Q: The target is small ribosomal subunit protein uS10c: MKIRLQIKAYDYRLMNQVCDKICSIVTLTNANLKGPVPLPTRRKIYCVLRSPHVNKDAREHFEIKTYKRLIDIQNSSLQTIDSLKQLNLPAGIDLCVNFI

The starting nanobody, numbered sequentially along its chain: QVQLVESGGGLVQPGGSLRLSCAASGSSISDLNMGWYRQAPGKQRELVAHISTGDETDYADSVKGRFTISRDNAKNTVYLQMNSLKPEDTAVYYCNELDFYMNSYGQISYGGADSWGQGTQVTVSS

A model of the two together, with the target as the first chain:
């Protein structure tokens, strides 16, 4: 059975850590990994006041980036699936798992 | 949203057989990868069998050779034929989609429903 993982993260270092964990699971369960393939980064810009009595010209802008990667796993087993469900994700990581 | 109703459980002696049914509504199971799960008292829910949209099947080692998953797309129903039942098979059995989403707190949701059915109790005792 083939599995497609979509990983979202707000930190590229966390993204790399999760991808490494997934690679380890794939290797230990004798499955085959394709990817990771980077997907377009989503960016959002927020405008906030730095202080309540500062004029609007002193406002700060924050950018939040959402990184996405796609990993396909081939020849997966129930052991592969169970290991993915037991995966301890760091904060700021979302994982979507589709069976193909 | 797909709605899933499990049935067919009961009390059975060791070595007996049961056939569980999972009736689906709201979406066609022909488009879904489906699984049977079980939860014994005090244990986490575990995947015991699954069937892909292409009718590929796989089983947990503890049930391989004894359980058979199948589906009838015309009836929109998934089945689990359980043979040679053992006391350790005693659990509440649930069906659900295989596809899942895991958030950053480790919470898992399946398909779009985010909920499990009531399940069907299987008890194997002499």
């Amino acid at each position: 059975m083939k599995i497609r993982l979509q990983i979202k993260a707000y930190d590229y270092r966390l993204m790399n850590q999760v991808c490494d964990k997934i690679c380890s699971i794939v290797t230990l369960t004798n499955a085959n990994l394709k990817g990771p393939v980077p997907l377009p980064t989503r960016r959002k810009i927020y405008c906030v006041l730095r202080s309540p009595h500062v004029n609007k010209d002193a406002r700060e802008h924050f950018e939040i980036k959402t990184y996405k990667r796609l990993i396909d796993i081939q020849n997966s087993s129930l052991q592969t699936i169970d290991s993915l469900k037991q995966l301890n994700l760091p904060a700021g990581i979302d994982l979507c798992v589709n069976f193909i | 949203q797909v709605q899933l109703v499990e049935s067919g459980g009961g009390l059975v002696q060791p070595g007996g057989s049961l056939r569980l049914s999972c009736a689906a509504s709201g979406s066609s199971i022909s488009d879904l990868n489906m699984g049977w799960y079980r939860q014994a008292p005090g244990k986490q829910r575990e995947l015991v069998a699954h069937i892909s949209t292409g009718d590929e099947t796989d089983y947990a080692d503890s049930v391989k050779g004894r359980f058979t998953i199948s589906r009838d797309n015309a009836k929109n129903t998934v089945y689990l034929q359980m043979n040679s039942l053992k006391p350790e098979d005693t659990a509440v059995y649930y069906c659900n989609e295989l596809d899942f989403y895991m958030n950053s707190y480790g919470q898992i949701s399946y398909g779009g429903a985010d909920s499990w059915g009531q399940g069907t109790q299987v008890t194997v005792s002499s």

A: Every structure and effect described here is predicted by computation rather than measured.

Q: Would the M102K/N103D/I108L candidate be preferred over the starting nanobody, our template, for engaging the target?

A: No, the template is predicted to bind far better. In its CDR3, M102 rests against target K85 and L89 and shares a backbone hydrogen bond with L95. N103 grazes target L89, I93 and D94, and I108 leans on K85. The candidate has no reliable pose. New charges beside like-charged K85 and D94 may be unwelcome, but no swap is isolated.

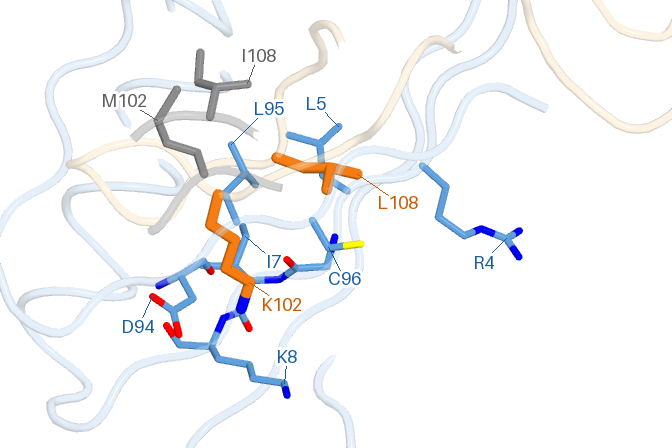
M102K/I108L overlaid on the template's pose near target D94, L95 and C96, with old side chains gray, new ones orange and target residues blue. Only one of the repeated predictions is pictured each time, with dashes for its possible hydrogen bonds; the text goes by what most predictions agree on, which may be fewer bonds.

Q: Does L98I/S104T/Y110R hurt binding?

A: Yes, severely in the prediction, which finds no convincing complex. Binder L98 ordinarily contacts target M1 and F99, S104 hydrogen-bonds through its backbone to target I93 and D94, and Y110 packs and hydrogen-bonds with target K85. Arginine could repel that lysine, though the other swaps may contribute.

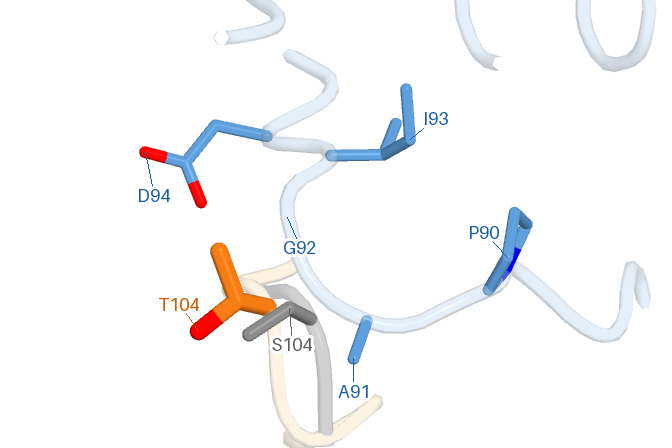
S104T beside target A91, G92, I93 and D94.

Q: Does S52T/D58N/D99I leave binding intact?

A: No, modelled binding is badly impaired and the pose becomes uncertain. In the template's CDR2, S52 brushes target M1 and D58 lies against L78. Binder D99, in CDR3, hydrogen-bonds to target N98 and the backbone of F99. An isoleucine side chain cannot make those bonds, a plausible but unisolated cause.

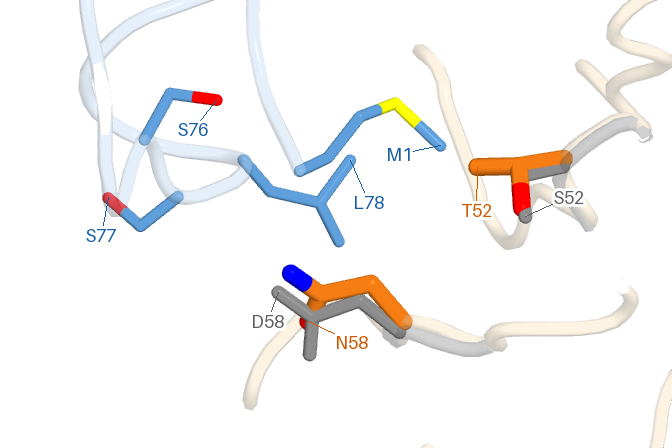
D58N/S52T overlaid on the template's pose near target M1 and L78.

Q: Is the interaction likely to be reinforced by D99L/I108E?

A: No, it is predicted to be greatly undermined, with no dependable placement. Leucine again removes binder D99's hydrogen-bonding group. Glutamate might pair with target K85, but it gives up I108's nonpolar contact there.

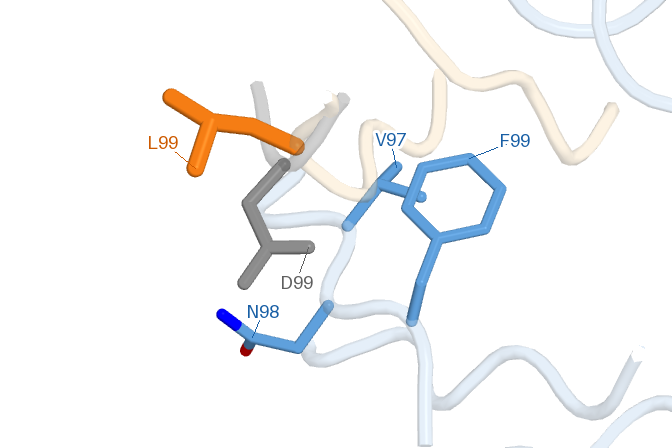
D99L overlaid on the template's pose by target V97, N98 and F99.

Q: How would you classify the effect of N33F on binding?

A: Sharply decreased, by prediction. Binder N33, in CDR1, sits against target F99 and hydrogen-bonds to its backbone. This swap alone leaves the pose unresolved, suggesting that a bulky ring cannot replace a small polar group at the target strand's edge.

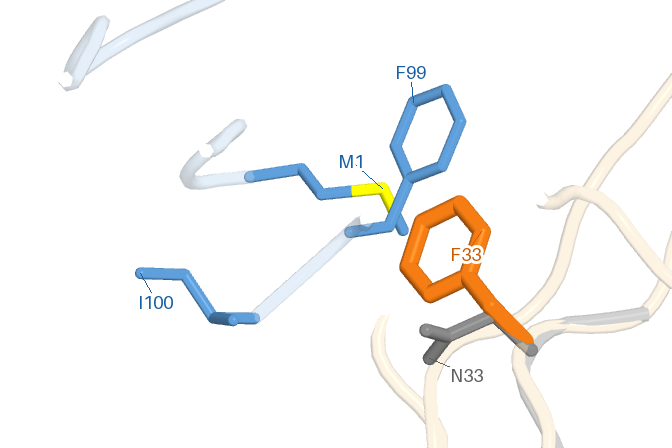
N33F overlaid on the template's pose near target M1, F99 and I100.

Q: Would Y105E be preferred over the template?

A: Yes, it is predicted to bind better and becomes the template. Neither residue at this CDR3 position touches the target steadily. Binder M102 gains packing on target L95, while binder L47, D58 and Y101 lose theirs on target I81, L78 and C96, respectively. These contacts do not explain the gain.

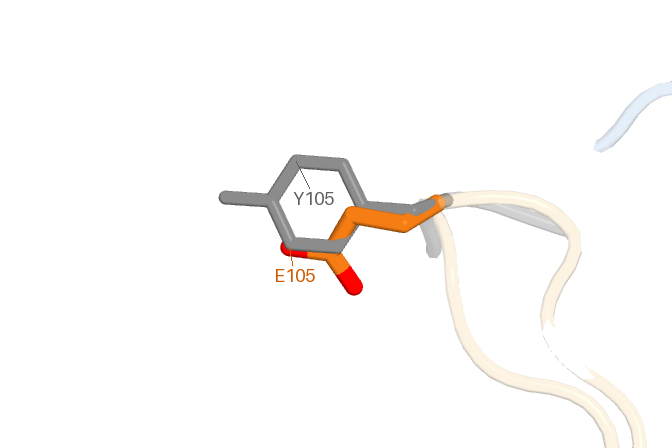
Y105E, with no target residue close enough to draw.

Q: Does I108W hurt binding?

A: Yes, the computed loss is large. Binder I108 packs against target K85, whereas the tryptophan candidate finds no credible pose. The larger ring probably crowds a lysine that binder F100, M102 and Y110 also contact.

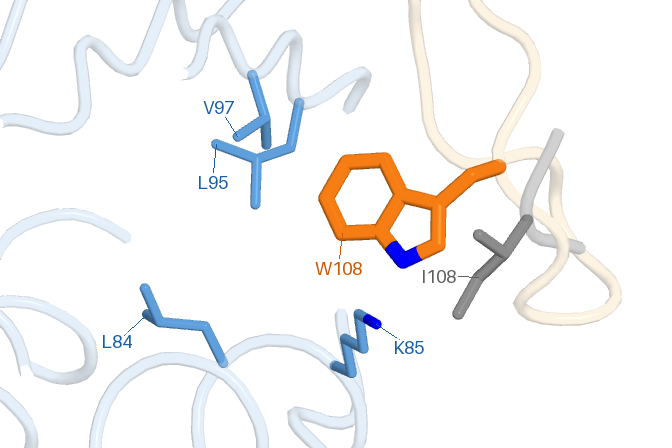
I108W near target L84, K85, L95 and V97.

Q: Does M102L/N103T/I108W leave binding intact?

A: No, predicted binding drops steeply, without a trustworthy pose. Binder M102 contacts target K85, L89 and L95 in the template, while N103 is only marginally involved. Since I108W is damaging alone, this says little about its companions.

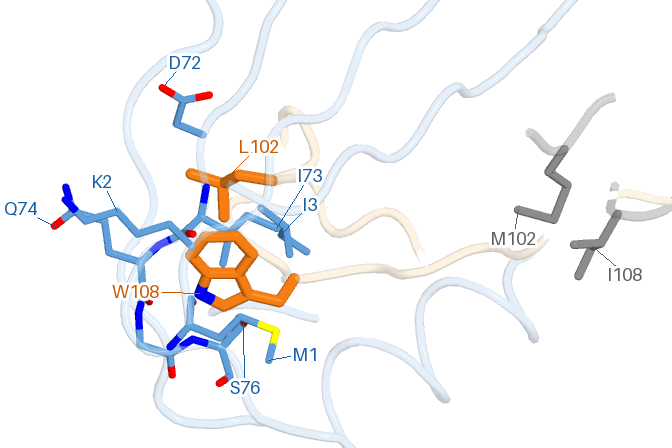
M102L/I108W overlaid on the template's pose, with target M1 to I3 and D72 to S76.

Q: Is the interaction likely to be reinforced by M102L/I108W?

A: No, it is likely much undermined, and the modelled placement stays uncertain. Keeping binder N103 brings no rescue. Leucine preserves the hydrophobic character of position 102, but tryptophan beside target K85 may mask its effect.

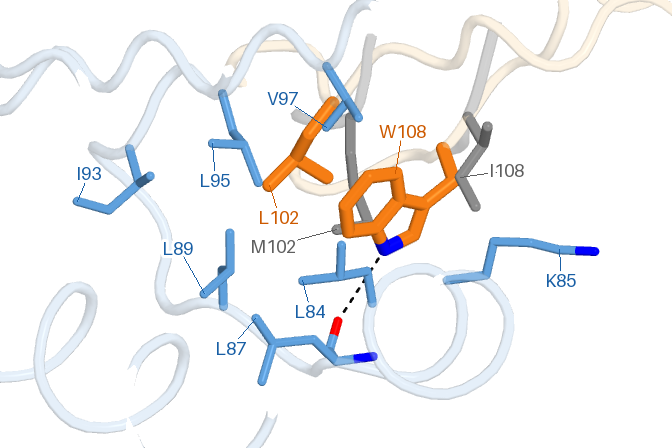
M102L/I108W near target K85, L87, L89 and L95.

Q: Is binding increased, decreased or unchanged with T53S/Y101R/I108W?

A: Greatly decreased in the prediction, with no settled complex. Binder T53, in CDR2, has no lasting target contact, while Y101 packs and hydrogen-bonds with target D94. Arginine could in principle form a salt bridge there, but I108W again obscures the comparison.

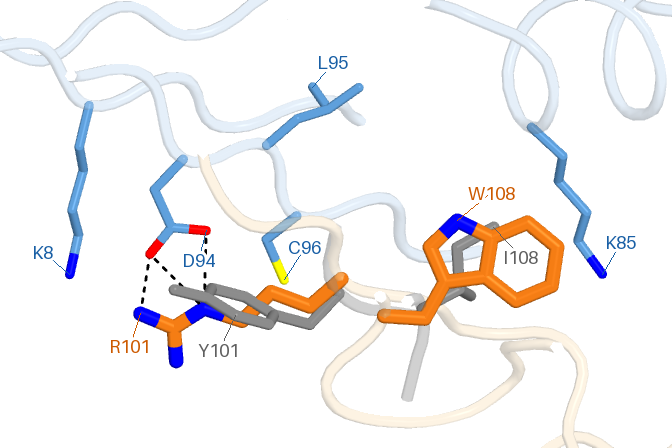
Y101R/I108W near target K8, K85, D94 and C96.

Q: Would F100L/S104R be preferred over the template?

A: No, the template is expected to bind much better. Binder F100 packs against target K85 and V97, sharing a backbone hydrogen bond with V97. Binder S104 touches target A91 and pairs with the I93 backbone. The candidate cannot be placed reliably, perhaps because leucine fills less space or arginine needs too much.

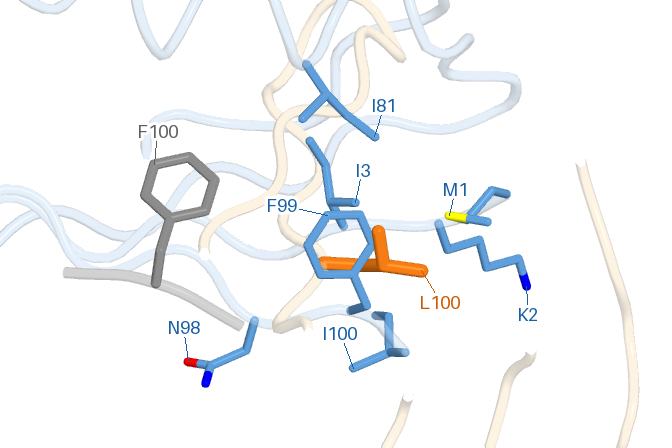
F100L overlaid on the template's pose near target I3, I81 and F99.

Q: Does Y110D hurt binding?

A: Yes, heavily, according to the prediction, and no clear pose remains. Binder Y110 offers target K85 both a packing surface and a hydrogen bond. Aspartate complements the lysine's charge, but apparently cannot replace the ring's reach and surface.

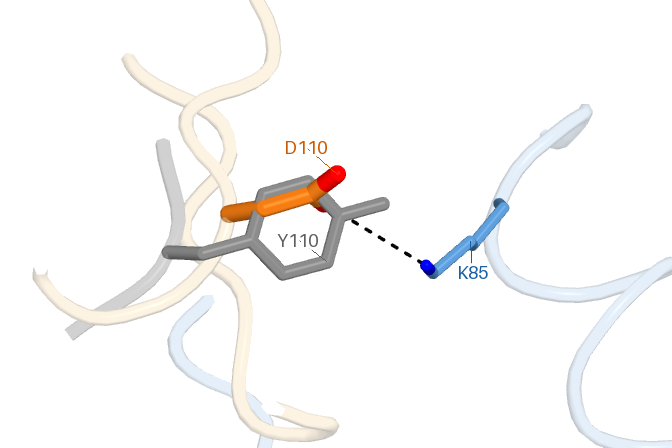
Y110D beside target K85.

Q: Does L98F/F100W leave binding intact?

A: No, computed binding is far weaker and the placement doubtful. In the template, binder L98 meets target F99, and F100 meets K85 and V97. Both swaps add bulk, so crowding is plausible at either site.

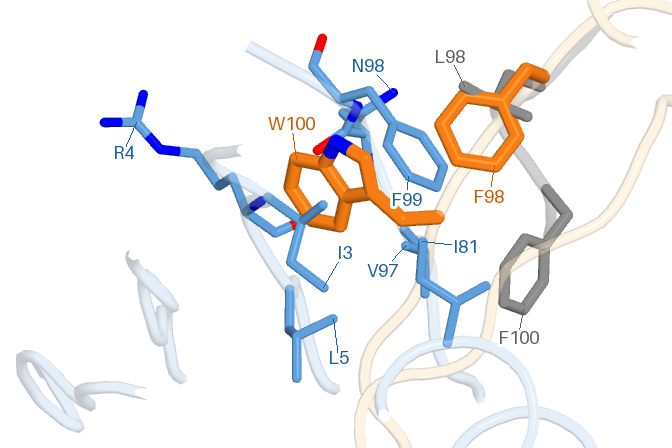
F100W/L98F overlaid on the template's pose near target I81, V97 and F99.

Q: Is the interaction likely to be reinforced by M102L/Q107P/S109P?

A: Yes, it is predicted to be reinforced, and this candidate becomes the template. Binder L102 keeps methionine's contacts with target L89 and L95, including the backbone bond, and trades K85 for L87, a fitting neighbor for leucine. Binder P107 now packs on target K85, where glutamine had no steady contact, and position 109 still has none.

Framework Y37 gains a hydrogen bond to target K85, and binder L47 and D58 regain target I81 and L78. Binder Y101 lets go of target D94, and I108 of K85. Better hydrophobic fit or a proline-stiffened loop could be responsible, but the swaps share the credit.

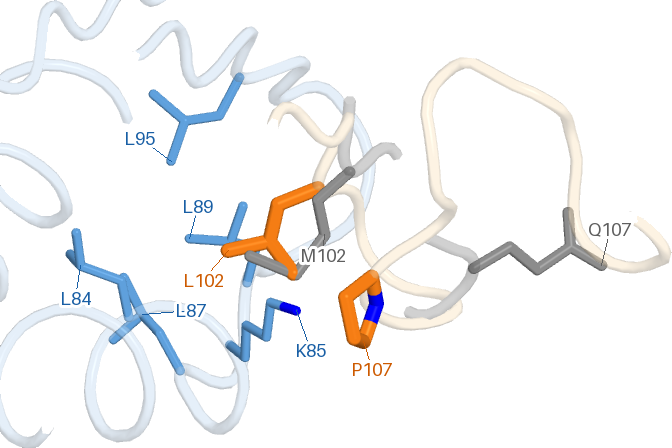
M102L/Q107P near target K85, L87, L89 and L95.

Q: How would you classify the effect of Y59R/P107S?

A: Predicted binding is increased, making this the template. Binder position 59, in CDR2, only skims target L78 before and after, and S107 retains just a trace of proline's contact with K85. In the framework, Y37 gains packing on target K85 and the L47 backbone hydrogen-bonds to target D82, although E46 comes near that like charge. The benefit may be indirect, through how the nanobody sits.

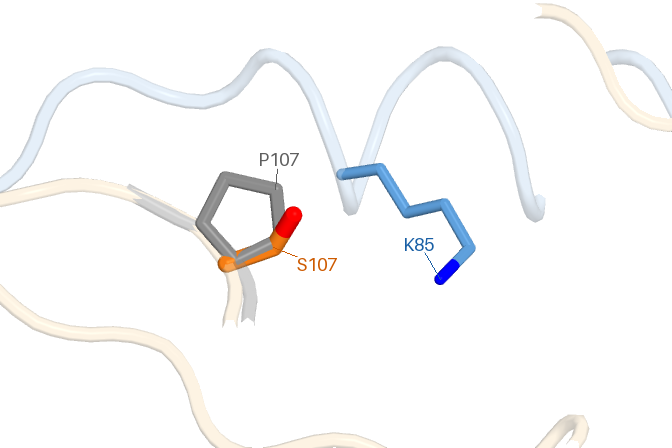
P107S beside target K85.

Q: Would L98E/D99E/S107K be preferred over the template?

A: No, modelled binding strongly favors the template, and the candidate lacks a believable pose. The swaps put a charge where binder L98 meets hydrophobic target M1 and F99, lengthen the side chain bonded to target N98, and bring a lysine near target K85. Any could be costly.

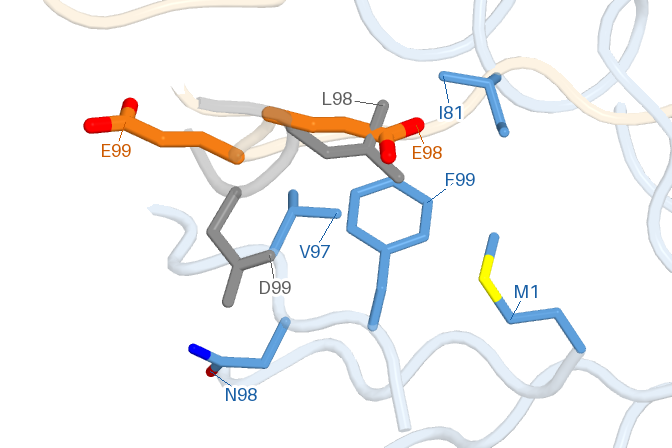
D99E/L98E overlaid on the template's pose near target M1, N98 and F99.

Q: Does F100W/S104T hurt binding?

A: Yes, the predicted damage is large, leaving the arrangement undetermined. Binder F100 now nestles among target L84, K85, V97 and F99, while S104 touches A91. Tryptophan may overfill that pocket, though threonine's added branch could also matter.

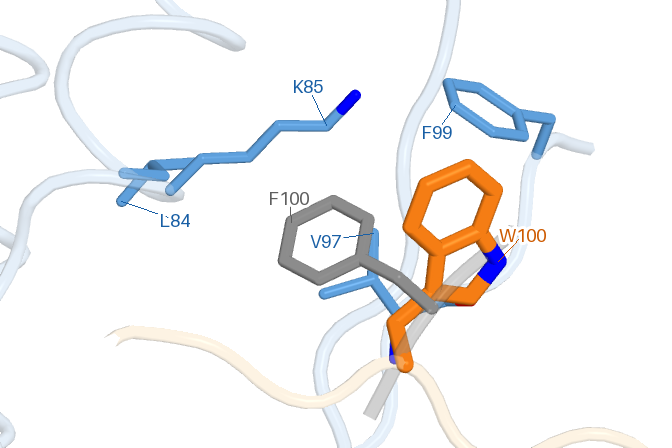
F100W among target L84, K85, V97 and F99.

Q: Does F100Y/S104F leave binding intact?

A: No, it is predicted to be seriously impaired, again without a firm pose. Tyrosine adds a hydroxyl to the largely nonpolar pocket of binder F100, and phenylalanine replaces a small serine beside target A91. Their effects cannot be separated.

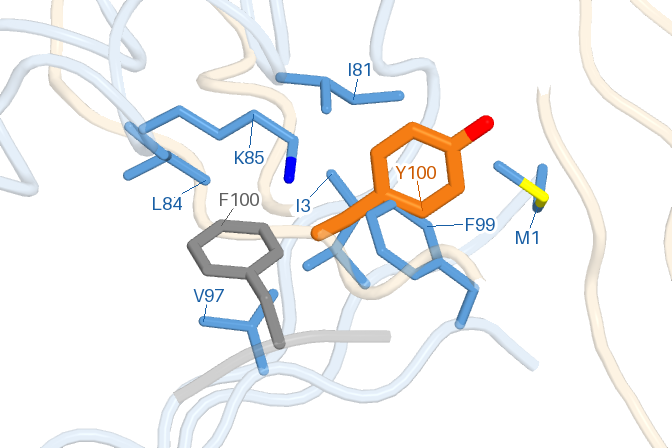
F100Y overlaid on the template's pose near target L84, K85, V97 and F99.

Q: Which design comes out best overall?

A: The one carrying Y59R/M102L/Y105E/Q107S/S109P, with a confidently modelled interface and far better predicted binding than the start: QVQLVESGGGLVQPGGSLRLSCAASGSSISDLNMGWYRQAPGKQRELVAHISTGDETDRADSVKGRFTISRDNAKNTVYLQMNSLKPEDTAVYYCNELDFYLNSEGSIPYGGADSWGQGTQVTVSS

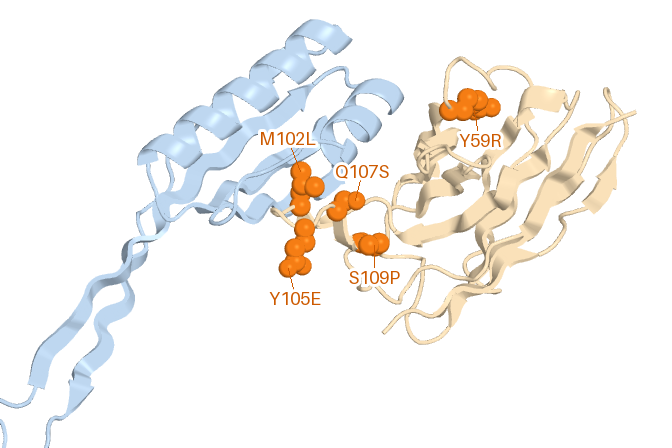
The final complex, with the target pale blue, the binder pale orange and side chains that differ from the start as orange spheres.

Q: What does this target want from a binder?

A: The predictions favor a CDR3 running along the target's strand, with binder F100 and L102 making backbone bonds to V97 and L95. Their hydrophobic side chains fill the space between strand and helix, phenylalanine against target L84, K85, V97 and F99, and leucine against L87, L89 and L95.

Around that core, they favor polar binder N33 at the target F99 backbone, D99 and Y110 bonded to target N98, nonpolar L98 against target M1 and F99, and small S104 by target A91. Binder Y37 covers target K85, while L47, H50 and D58 gather around target L78.

The clearest swaps to avoid are N33F, I108W and Y110D, each predicted to be very damaging alone. Every candidate altering binder 98, 99, 100 or 104 also fares poorly, though always with several swaps at once. The modelled gains keep those residues and come from candidates that retain a hydrophobic side chain at 102 while changing peripheral positions.